User: My target is a bacterial ABM domain-containing protein: MILRGTTADFRGVELAFFRLKNDVSEAQLLAFSERVDNMFLANQEGLLARFLLRGNAGHYADVTFATTQTRAEEICQLWLSHVAAKAYLTLLDECSVDMSFWTRIG

My starting binder is an antibody Fv: VH: QVQLVQSGAEVKKPGSSVKVSCKASGYTFAHHIISWVRQAPGQGLEWIGGINMDSGETNYNAKFQGRVTITVDKSTTTAYMELSSLRSEDTAVYFCARAVLVPWGYIIPVWGQGTTVTVSS VL: DIQMTQSPSSLSASVGDRVTITCKASQSVDRLLAWYQQKPGKAPKFLIYAADILASGVPDRFSGSGSGTDFTLTISSLQPEDFATYFCQQYYSYPWTFGQGTKLEIK

The two are predicted to dock like this:
């Protein structure tokens, strides 16, 4: 989990909804997500908070709050080059992924 | 699971138009893009264009600009691709595919079964 | 437009062989490269994205590598169901473009 004291100042959000690949457990998702936090996301300036959420029927959400929408998009691009981030992505059912970026207006 | 089911085969004369449908089912996602790709006999794959199923916003390969129109019917979750001024070289299998945004770009993991369009006199 | 060129255009191999197919982009596509398998009369099957991430249900005998302009698809121990045509595709920029294909035939 990433959670910084300036989280209330967020202006950008990334929402990613997904299911896991067959034979991937929630425990594996959590373990890989923790590696992503510690090895990759902790070093990202402008990332204010991140939450991993469980929904109904095997759905999950990965939600990040950033200083701006543009910063959220930039951080997303950096996932491509980091081994921990790539490992996390191998757990996801790519057919189920629904990712979008948002700007706060209220 | 997301499924894409396309309309049946078409035989057309040069100069006419064809309209192929692609019905999406089984999805629970708020946002997705339907792309169209064709494959002429014995040839590779060629991206034609795509449409955002929510906004109706389109993007076309310049090669087809002016001859192709992609539309959506939100009430039936169906995308349509219409290609006009058909020529014999437009003979191909036309696929629709669902584009999915992952952290660095759009990938095409889900494909329809294909619609054969034959253009002959 | 970014042109994708595959090598070889066809090859013959036996069950159990290790095979390698290459794909070259006319300019850098970073790691935004996908691979597809296509059998006659069927839609392409999504195999790999981001150069080396396997799609759901794809056996681990398939692997991908590369970045920038040079990419490789490898099948470590060929199985009967792997005889098909393989395509690379860049999704770095529009228009998305595909390689011309590599036909893998039984020897």
């Amino acid at each position: 989990m990433i959670l910084r004291g300036t989280t209330a100042d967020f202006r950008g959000v990334e929402l990613a909804f997904f299911r896991l690949k067959n034979d991937v457990s929630e425990a594996q998702l959590l373990a890989f997500s923790e590696r992503v936090d510690n090895m990759f996301l902790a070093n990202q300036e402008g990332l204010l908070a991140r939450f991993l959420l469980r929904g109904n029927a095997g759905h999950y959400a990965d939600v990040t709050f950033a200083t701006t929408q543009t910063r959220a998009e930039e951080i997303c691009q950096l996932w491509l080059s980091h081994v921990a981030a790539k490992a996390y992505l191998t757990l996801l059912d790519e057919c189920s992924v629904d990712m979008s970026f948002w700007t706060r207006i209220g | 699971q997301v499924q894409l089911v396309q309309s049946g085969a078409e035989v057309k004369k040069p100069g006419s138009s064809v309209k192929v449908s692609c019905k999406a089912s089984g999805y629970t996602f708020a946002h997705h893009i339907i792309s169209w790709v064709r494959q002429a006999p014995g040839q590779g794959l060629e991206w034609i264009g795509g449409i955002n199923m929510d906004s109706g916003e389109t993007n076309y390969n310049a090669k087809f600009q002016g001859r192709v129109t992609i539309t959506v019917d939100k009430s039936t979750t169906t995308a349509y691709m219409e290609l006009s001024s058909l020529r014999s070289e437009d003979t191909a299998v036309y696929f629709c595919a669902r584009a999915v945004l992952v952290p660095w770009g759009y990938i095409i993991p889900v494909w329809g079964q294909g619609t054969t369009v034959t253009v002959s006199s | 437009d970014i042109q994708m060129t595959q090598s070889p255009s066809s090859l013959s191999a036996s069950v159990g062989d290790r095979v390698t197919i290459t794909c070259k982009a006319s300019q850098s596509v970073d790691r935004l490269l996908a691979w597809y398998q296509q059998k006659p009369g069927k839609a392409p099957k999504f195999l790999i994205y981001a150069a080396d991430i396997l799609a759901s249900g794809v056996p681990d005998r398939f692997s991908g590598s590369g970045s920038g302009t040079d990419f490789t698809l490898t099948i470590s121990s060929l199985q009967p169901e792997d005889f098909a045509t393989y395509f690379c595709q860049q999704y770095y920029s529009y228009p998305w473009t595909f390689g011309q294909g590599t036909k893998l035939e039984i020897k």

How does it sit?

Reply: Structures and binding outcomes here are all computed predictions, not measurements. H: and L: mark the binder's heavy and light chains, target residues have no prefix, and numbering is sequential along each chain.

CDR-H3 lies against Cys95, Val97, Met99 and a helical patch including Trp79, Leu80 and Leu89. CDR-H1 meets the strand carrying Asp98. CDR-L2 reaches Lys21 and Lys86, and both chains surround Glu94.

User: H:Phe29 rests against Asp98. What happens to binding in the H:F29R variant?

Reply: It likely stays put, so the start remains the reference, the best design so far on which each round builds. Arginine adds a salt bridge to Asp98 and touches Phe17, while H:Trp104 gains contacts elsewhere. The cost of stripping water from the charges may cancel the benefit.

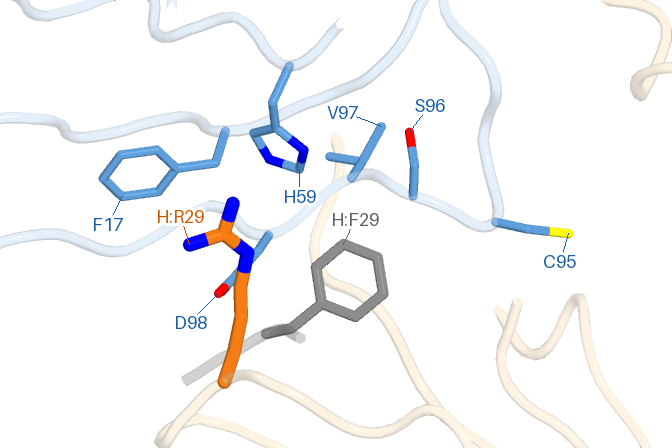
H:F29R near Phe17 and Asp98, with the old side chain gray, the new one orange and target residues blue. The close-ups each come from a single predicted structure, whose polar contacts are dashed; only those that persist from model to model count as bonds in the text.

User: At that same Asp98 contact, does the H:F29H variant hold the target more tightly?

Reply: Seemingly not; its predicted grip stays similar, and the reference stands. Histidine touches Asp98 and Phe17, so one flat ring may simply stand in for another.

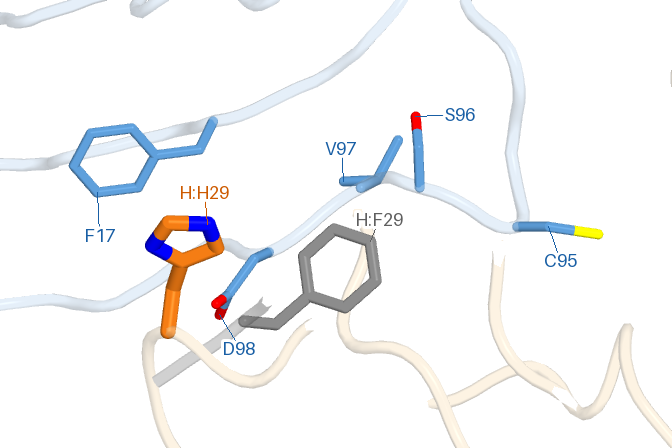
H:F29H beside target Phe17 and Asp98.

User: L:Ser56 touches Lys21 and hydrogen-bonds to Glu94 through both backbone and side chain. Does L:S56K give the target a stronger partner than the reference?

Reply: No, a weaker one is predicted, so serine stays. The variant cannot be placed reliably, leaving its contacts unknown. Repulsion between the new lysine and Lys21 is one possible cause.

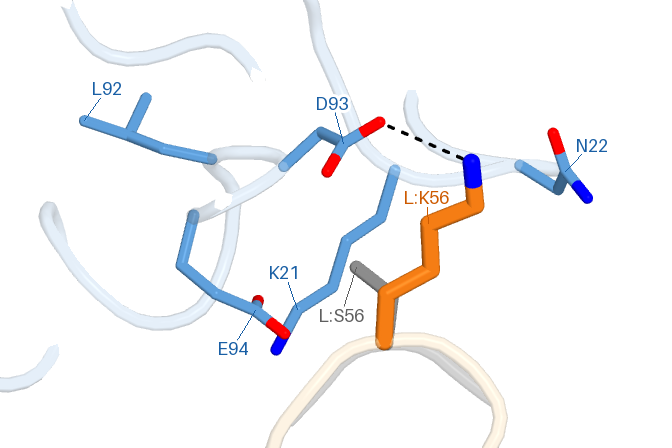
L:S56K with target Lys21, Asp93 and Glu94.

User: H:Val110 in CDR-H3 leans on Cys95. How would binding shift with H:V110L?

Reply: It would probably not shift, and valine stays. Leucine makes no consistent target contact, which suggests that this touch on Cys95 contributes little.

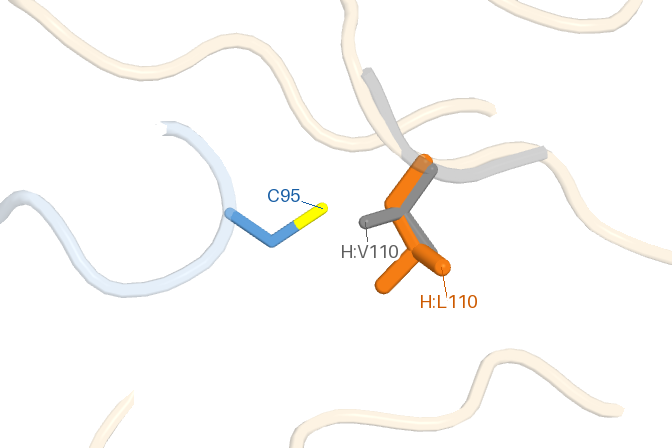
H:V110L near target Cys95.

User: H:Val102, in the same loop, only grazes Val97 and Met99. H:V102M: good idea or bad idea for binding?

Reply: Good idea: predicted affinity rises, and this becomes the reference. Methionine settles against Val97, although H:Phe29 loosens from Asp98. The longer, flexible nonpolar side chain probably closes a gap that valine cannot span.

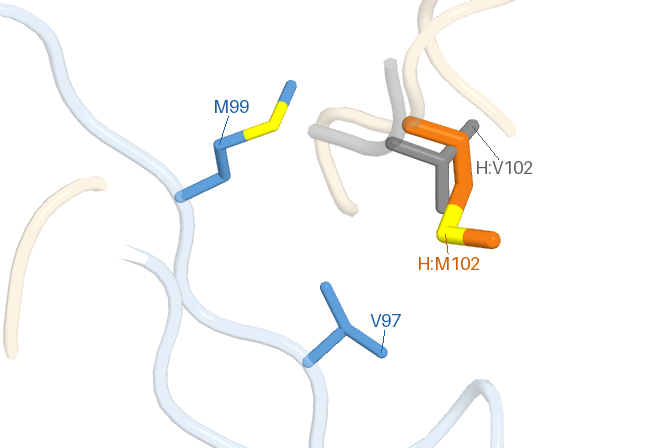
H:V102M beside target Val97 and Met99.

User: L:Ser56 now touches Lys21 and hydrogen-bonds to Asp93 and Glu94. Would you expect L:S56N to destabilise the complex?

Reply: No, the complex is likely stabilised, and the substitution joins the reference. Asparagine lies against Lys21 and Asp93, keeps the backbone bond to Glu94 and hydrogen-bonds to the backbone of Asn22. Its neutral amide seems to reach that loop without bringing positive charge near Lys21.

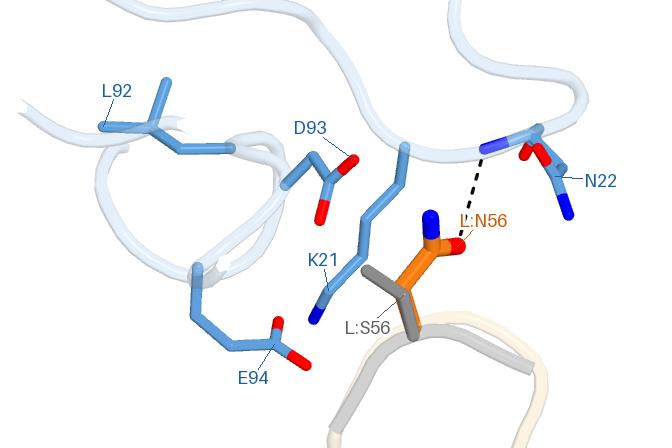
L:S56N among target Lys21, Asn22, Asp93 and Glu94.

User: H:Trp104 in CDR-H3 covers Trp79, Leu80 and Leu89. What happens to binding with H:W104Y?

Reply: It likely stays put, leaving the reference unchanged. Tyrosine keeps Leu80 and meets Gln77, giving up Trp79 and Leu89. Tryptophan's broad coverage of this helical patch therefore seems dispensable.

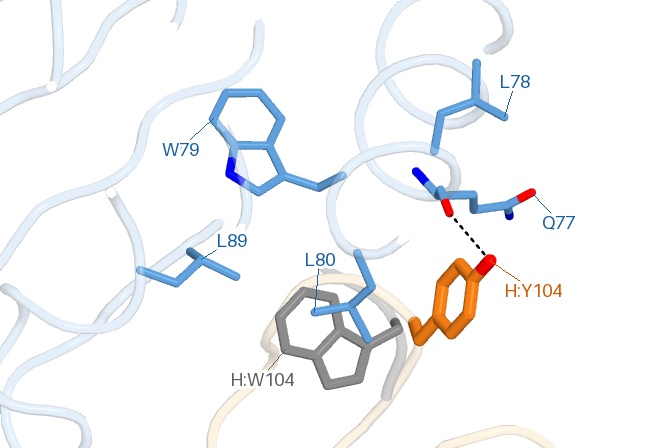
H:W104Y with target Gln77, Trp79, Leu80 and Leu89.

User: H:Ala30 in CDR-H1 now just brushes Asp98. Does the H:A30R variant hold on more tightly?

Reply: Seemingly not; the modelled grip is similar, so alanine stays. Arginine also only skims Asp98 and forms no salt bridge. Opposite charges presumably need a suitable geometry to help.

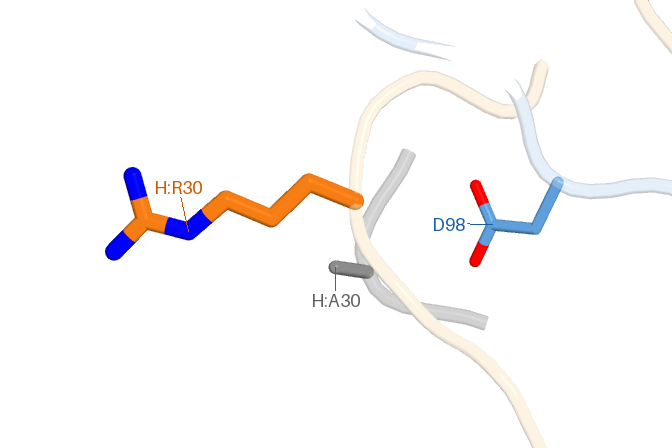
H:A30R near target Asp98.

User: Nearby, H:Tyr27 has faint contact with His59 and Ser96. Does H:Y27L give the target a stronger partner?

Reply: No, an equivalent one is predicted, and the reference holds. Leucine finds no lasting contact, while H:Phe29 picks up Phe17. Position 27 appears peripheral.

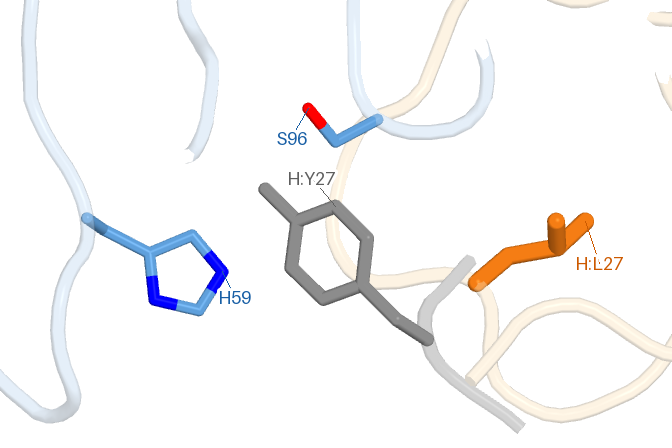
H:Y27L near target His59 and Ser96.

User: How would binding shift with H:Y27F + L:N56R? The tyrosine skims His59 and Ser96; the asparagine engages Lys21, Asn22, Asp93 and Glu94.

Reply: It would likely weaken, so neither is kept. Phenylalanine has no stable contact. Arginine forms a salt bridge with Asp93, touches Cys95 and retains the backbone bond to Glu94, but loses Lys21 and Asn22. Since position 27 tolerates leucine and lysine fares poorly at 56, arginine is the likelier cause, though this round does not isolate it.

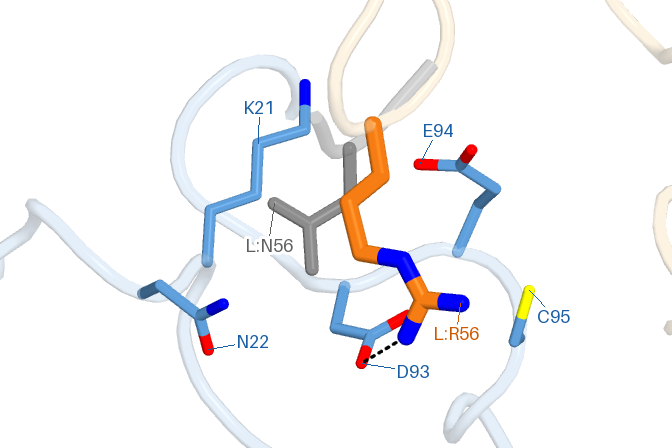
L:N56R with target Lys21, Asn22, Asp93 and Cys95.

User: H:Phe29 hardly reaches Asp98 in the reference. H:F29A: good idea or bad idea?

Reply: Neither, really. Predicted binding holds steady, and phenylalanine stays. Even alanine can rest against Asp98. With arginine and histidine also neutral, side-chain identity seems to matter little here.

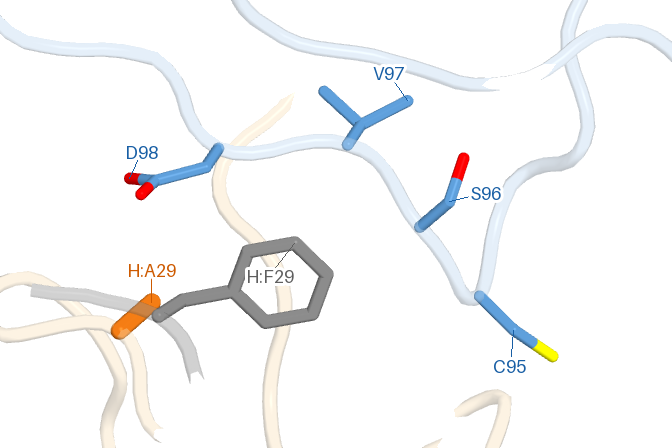
H:F29A beside target Val97 and Asp98.

User: L:Arg31 in CDR-L1 touches Leu80 and hydrogen-bonds to its backbone, close to the similarly charged Lys86. Would you expect L:R31K to destabilise the complex?

Reply: No, stability likely stays the same, as does the reference. Lysine loses the Leu80 contacts and remains near Lys86. Those contacts may be worth little, and any repulsion would persist.

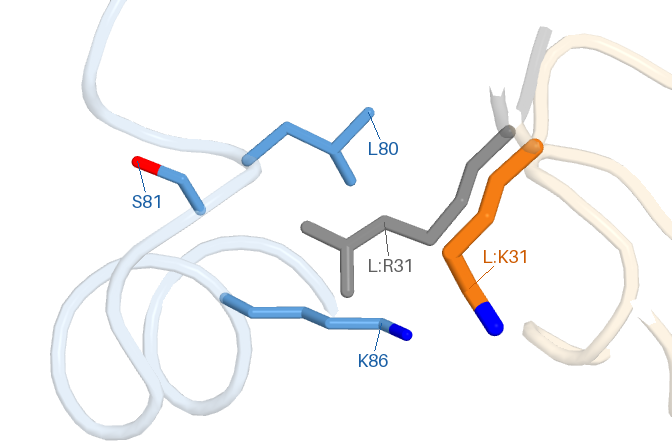
L:R31K near target Leu80 and Lys86.

User: H:Ala30 grazes Asp98, and H:Pro109 in CDR-H3 sits against Glu94 and Cys95. What happens to binding with H:A30I + H:P109W?

Reply: It likely drops sharply, and the pair is discarded. Isoleucine still only grazes Asp98. Tryptophan keeps Glu94 but loses Cys95, and H:Ile107 comes off Glu94, although H:Phe29 gains Phe17 and H:Pro103 gains Met99. Replacing compact, rigid proline with a bulky ring may distort CDR-H3, but neither substitution is tested alone.

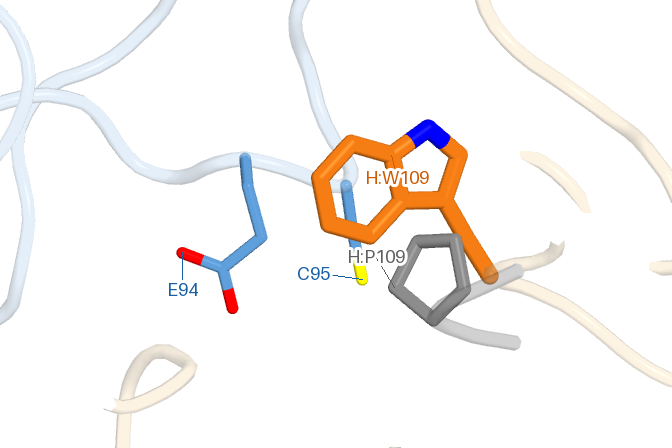
H:P109W beside target Glu94 and Cys95.

User: H:Ala30 still brushes Asp98, and L:Arg31 contacts Leu80 near Lys86. Does H:A30I + L:R31E hold the target more tightly?

Reply: Seemingly yes; the predicted grip tightens, and both enter the reference. Isoleucine now nestles against Phe17 and Trp102, and its backbone and that of H:His31 hydrogen-bond to Asp98. Glutamate forms a salt bridge with Lys86, which also gains a bond from the L:Ala50 backbone.

Nonpolar packing, relief of charge repulsion or both could be responsible. Isoleucine's presence here also points toward H:P109W as the previous round's problem.

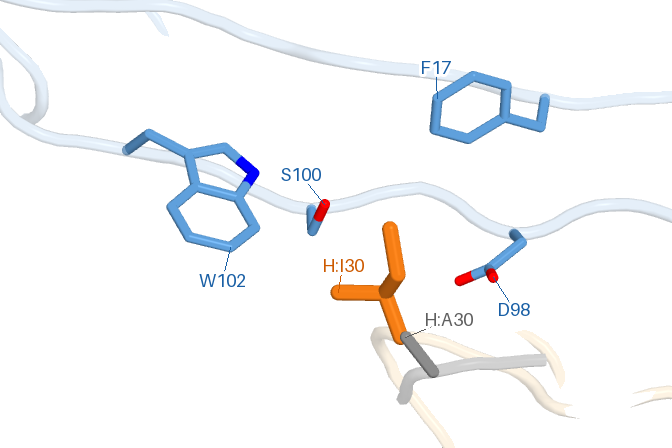
H:A30I with target Phe17, Asp98 and Trp102.

User: H:Trp104 now lies against Leu80, Lys86 and Leu89. How would binding shift with H:W104G?

Reply: It would probably strengthen, making this the reference. Glycine scarcely meets Cys76 and Leu80. L:Ile53 gains Leu89, while L:Glu31 gains Leu80 but loses its salt bridge to Lys86. These contacts do not clearly explain the improvement. Since tyrosine is neutral here, removing the ring altogether may free the loop or let the light chain settle closer.

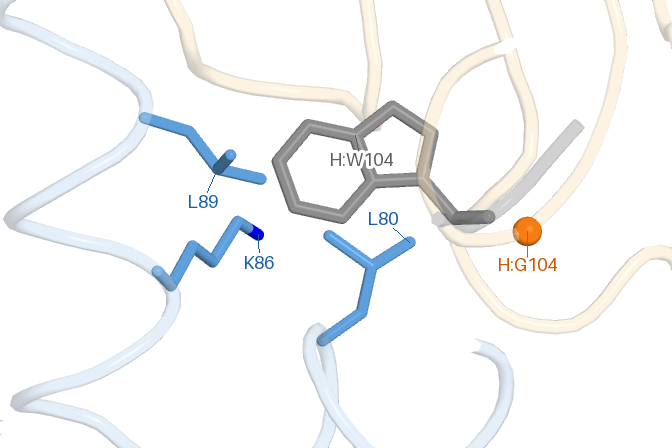
H:W104G near target Leu80, Lys86 and Leu89.

User: Which design comes out best overall?

Reply: The one carrying H:A30I + H:V102M + H:W104G + L:R31E + L:S56N. It is predicted to bind far better than the start, with a confidently modelled interface.

Its sequence is: VH: QVQLVQSGAEVKKPGSSVKVSCKASGYTFIHHIISWVRQAPGQGLEWIGGINMDSGETNYNAKFQGRVTITVDKSTTTAYMELSSLRSEDTAVYFCARAVLMPGGYIIPVWGQGTTVTVSS VL: DIQMTQSPSSLSASVGDRVTITCKASQSVDELLAWYQQKPGKAPKFLIYAADILANGVPDRFSGSGSGTDFTLTISSLQPEDFATYFCQQYYSYPWTFGQGTKLEIK

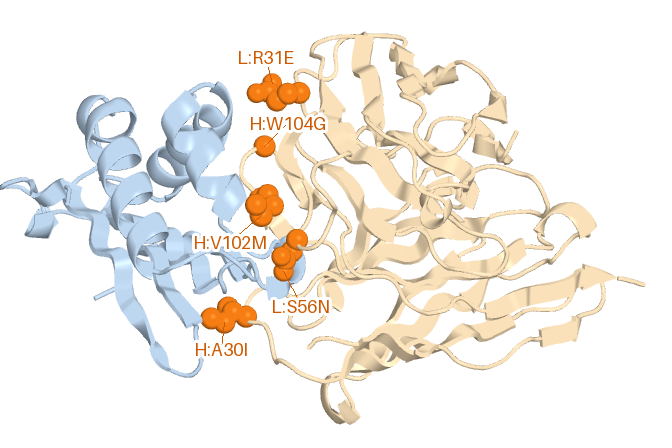
The whole final complex, with the target pale blue, the binder pale orange and side chains that differ from the start as orange spheres.

User: What does this target want from a binder?

Reply: The predictions favor a largely nonpolar CDR-H3, with methionine at H:102 against Val97, glycine at H:104 by the helical patch, and proline retained at H:109 against Glu94 and Cys95. At L:56 they favor a neutral amide that reaches the Asn22 backbone. As a pair, they favor isoleucine at H:30 against Phe17 and Trp102 and glutamate at L:31, although its salt bridge does not persist.

Other modelled contacts carry the interface but go untested. H:Arg98 bonds to the Cys95 and Val97 backbones, H:Leu101 covers Met99 and Phe101, H:Pro103 meets Cys76, Trp79 and Leu89, and L:Asp52 pairs with Lys86.

The single substitutions at H:27, H:29 and H:110 make little predicted difference. The predictions argue against long, positively charged side chains at L:56, a large aromatic ring at H:104 and, on evidence from a paired change only, bulk at H:109.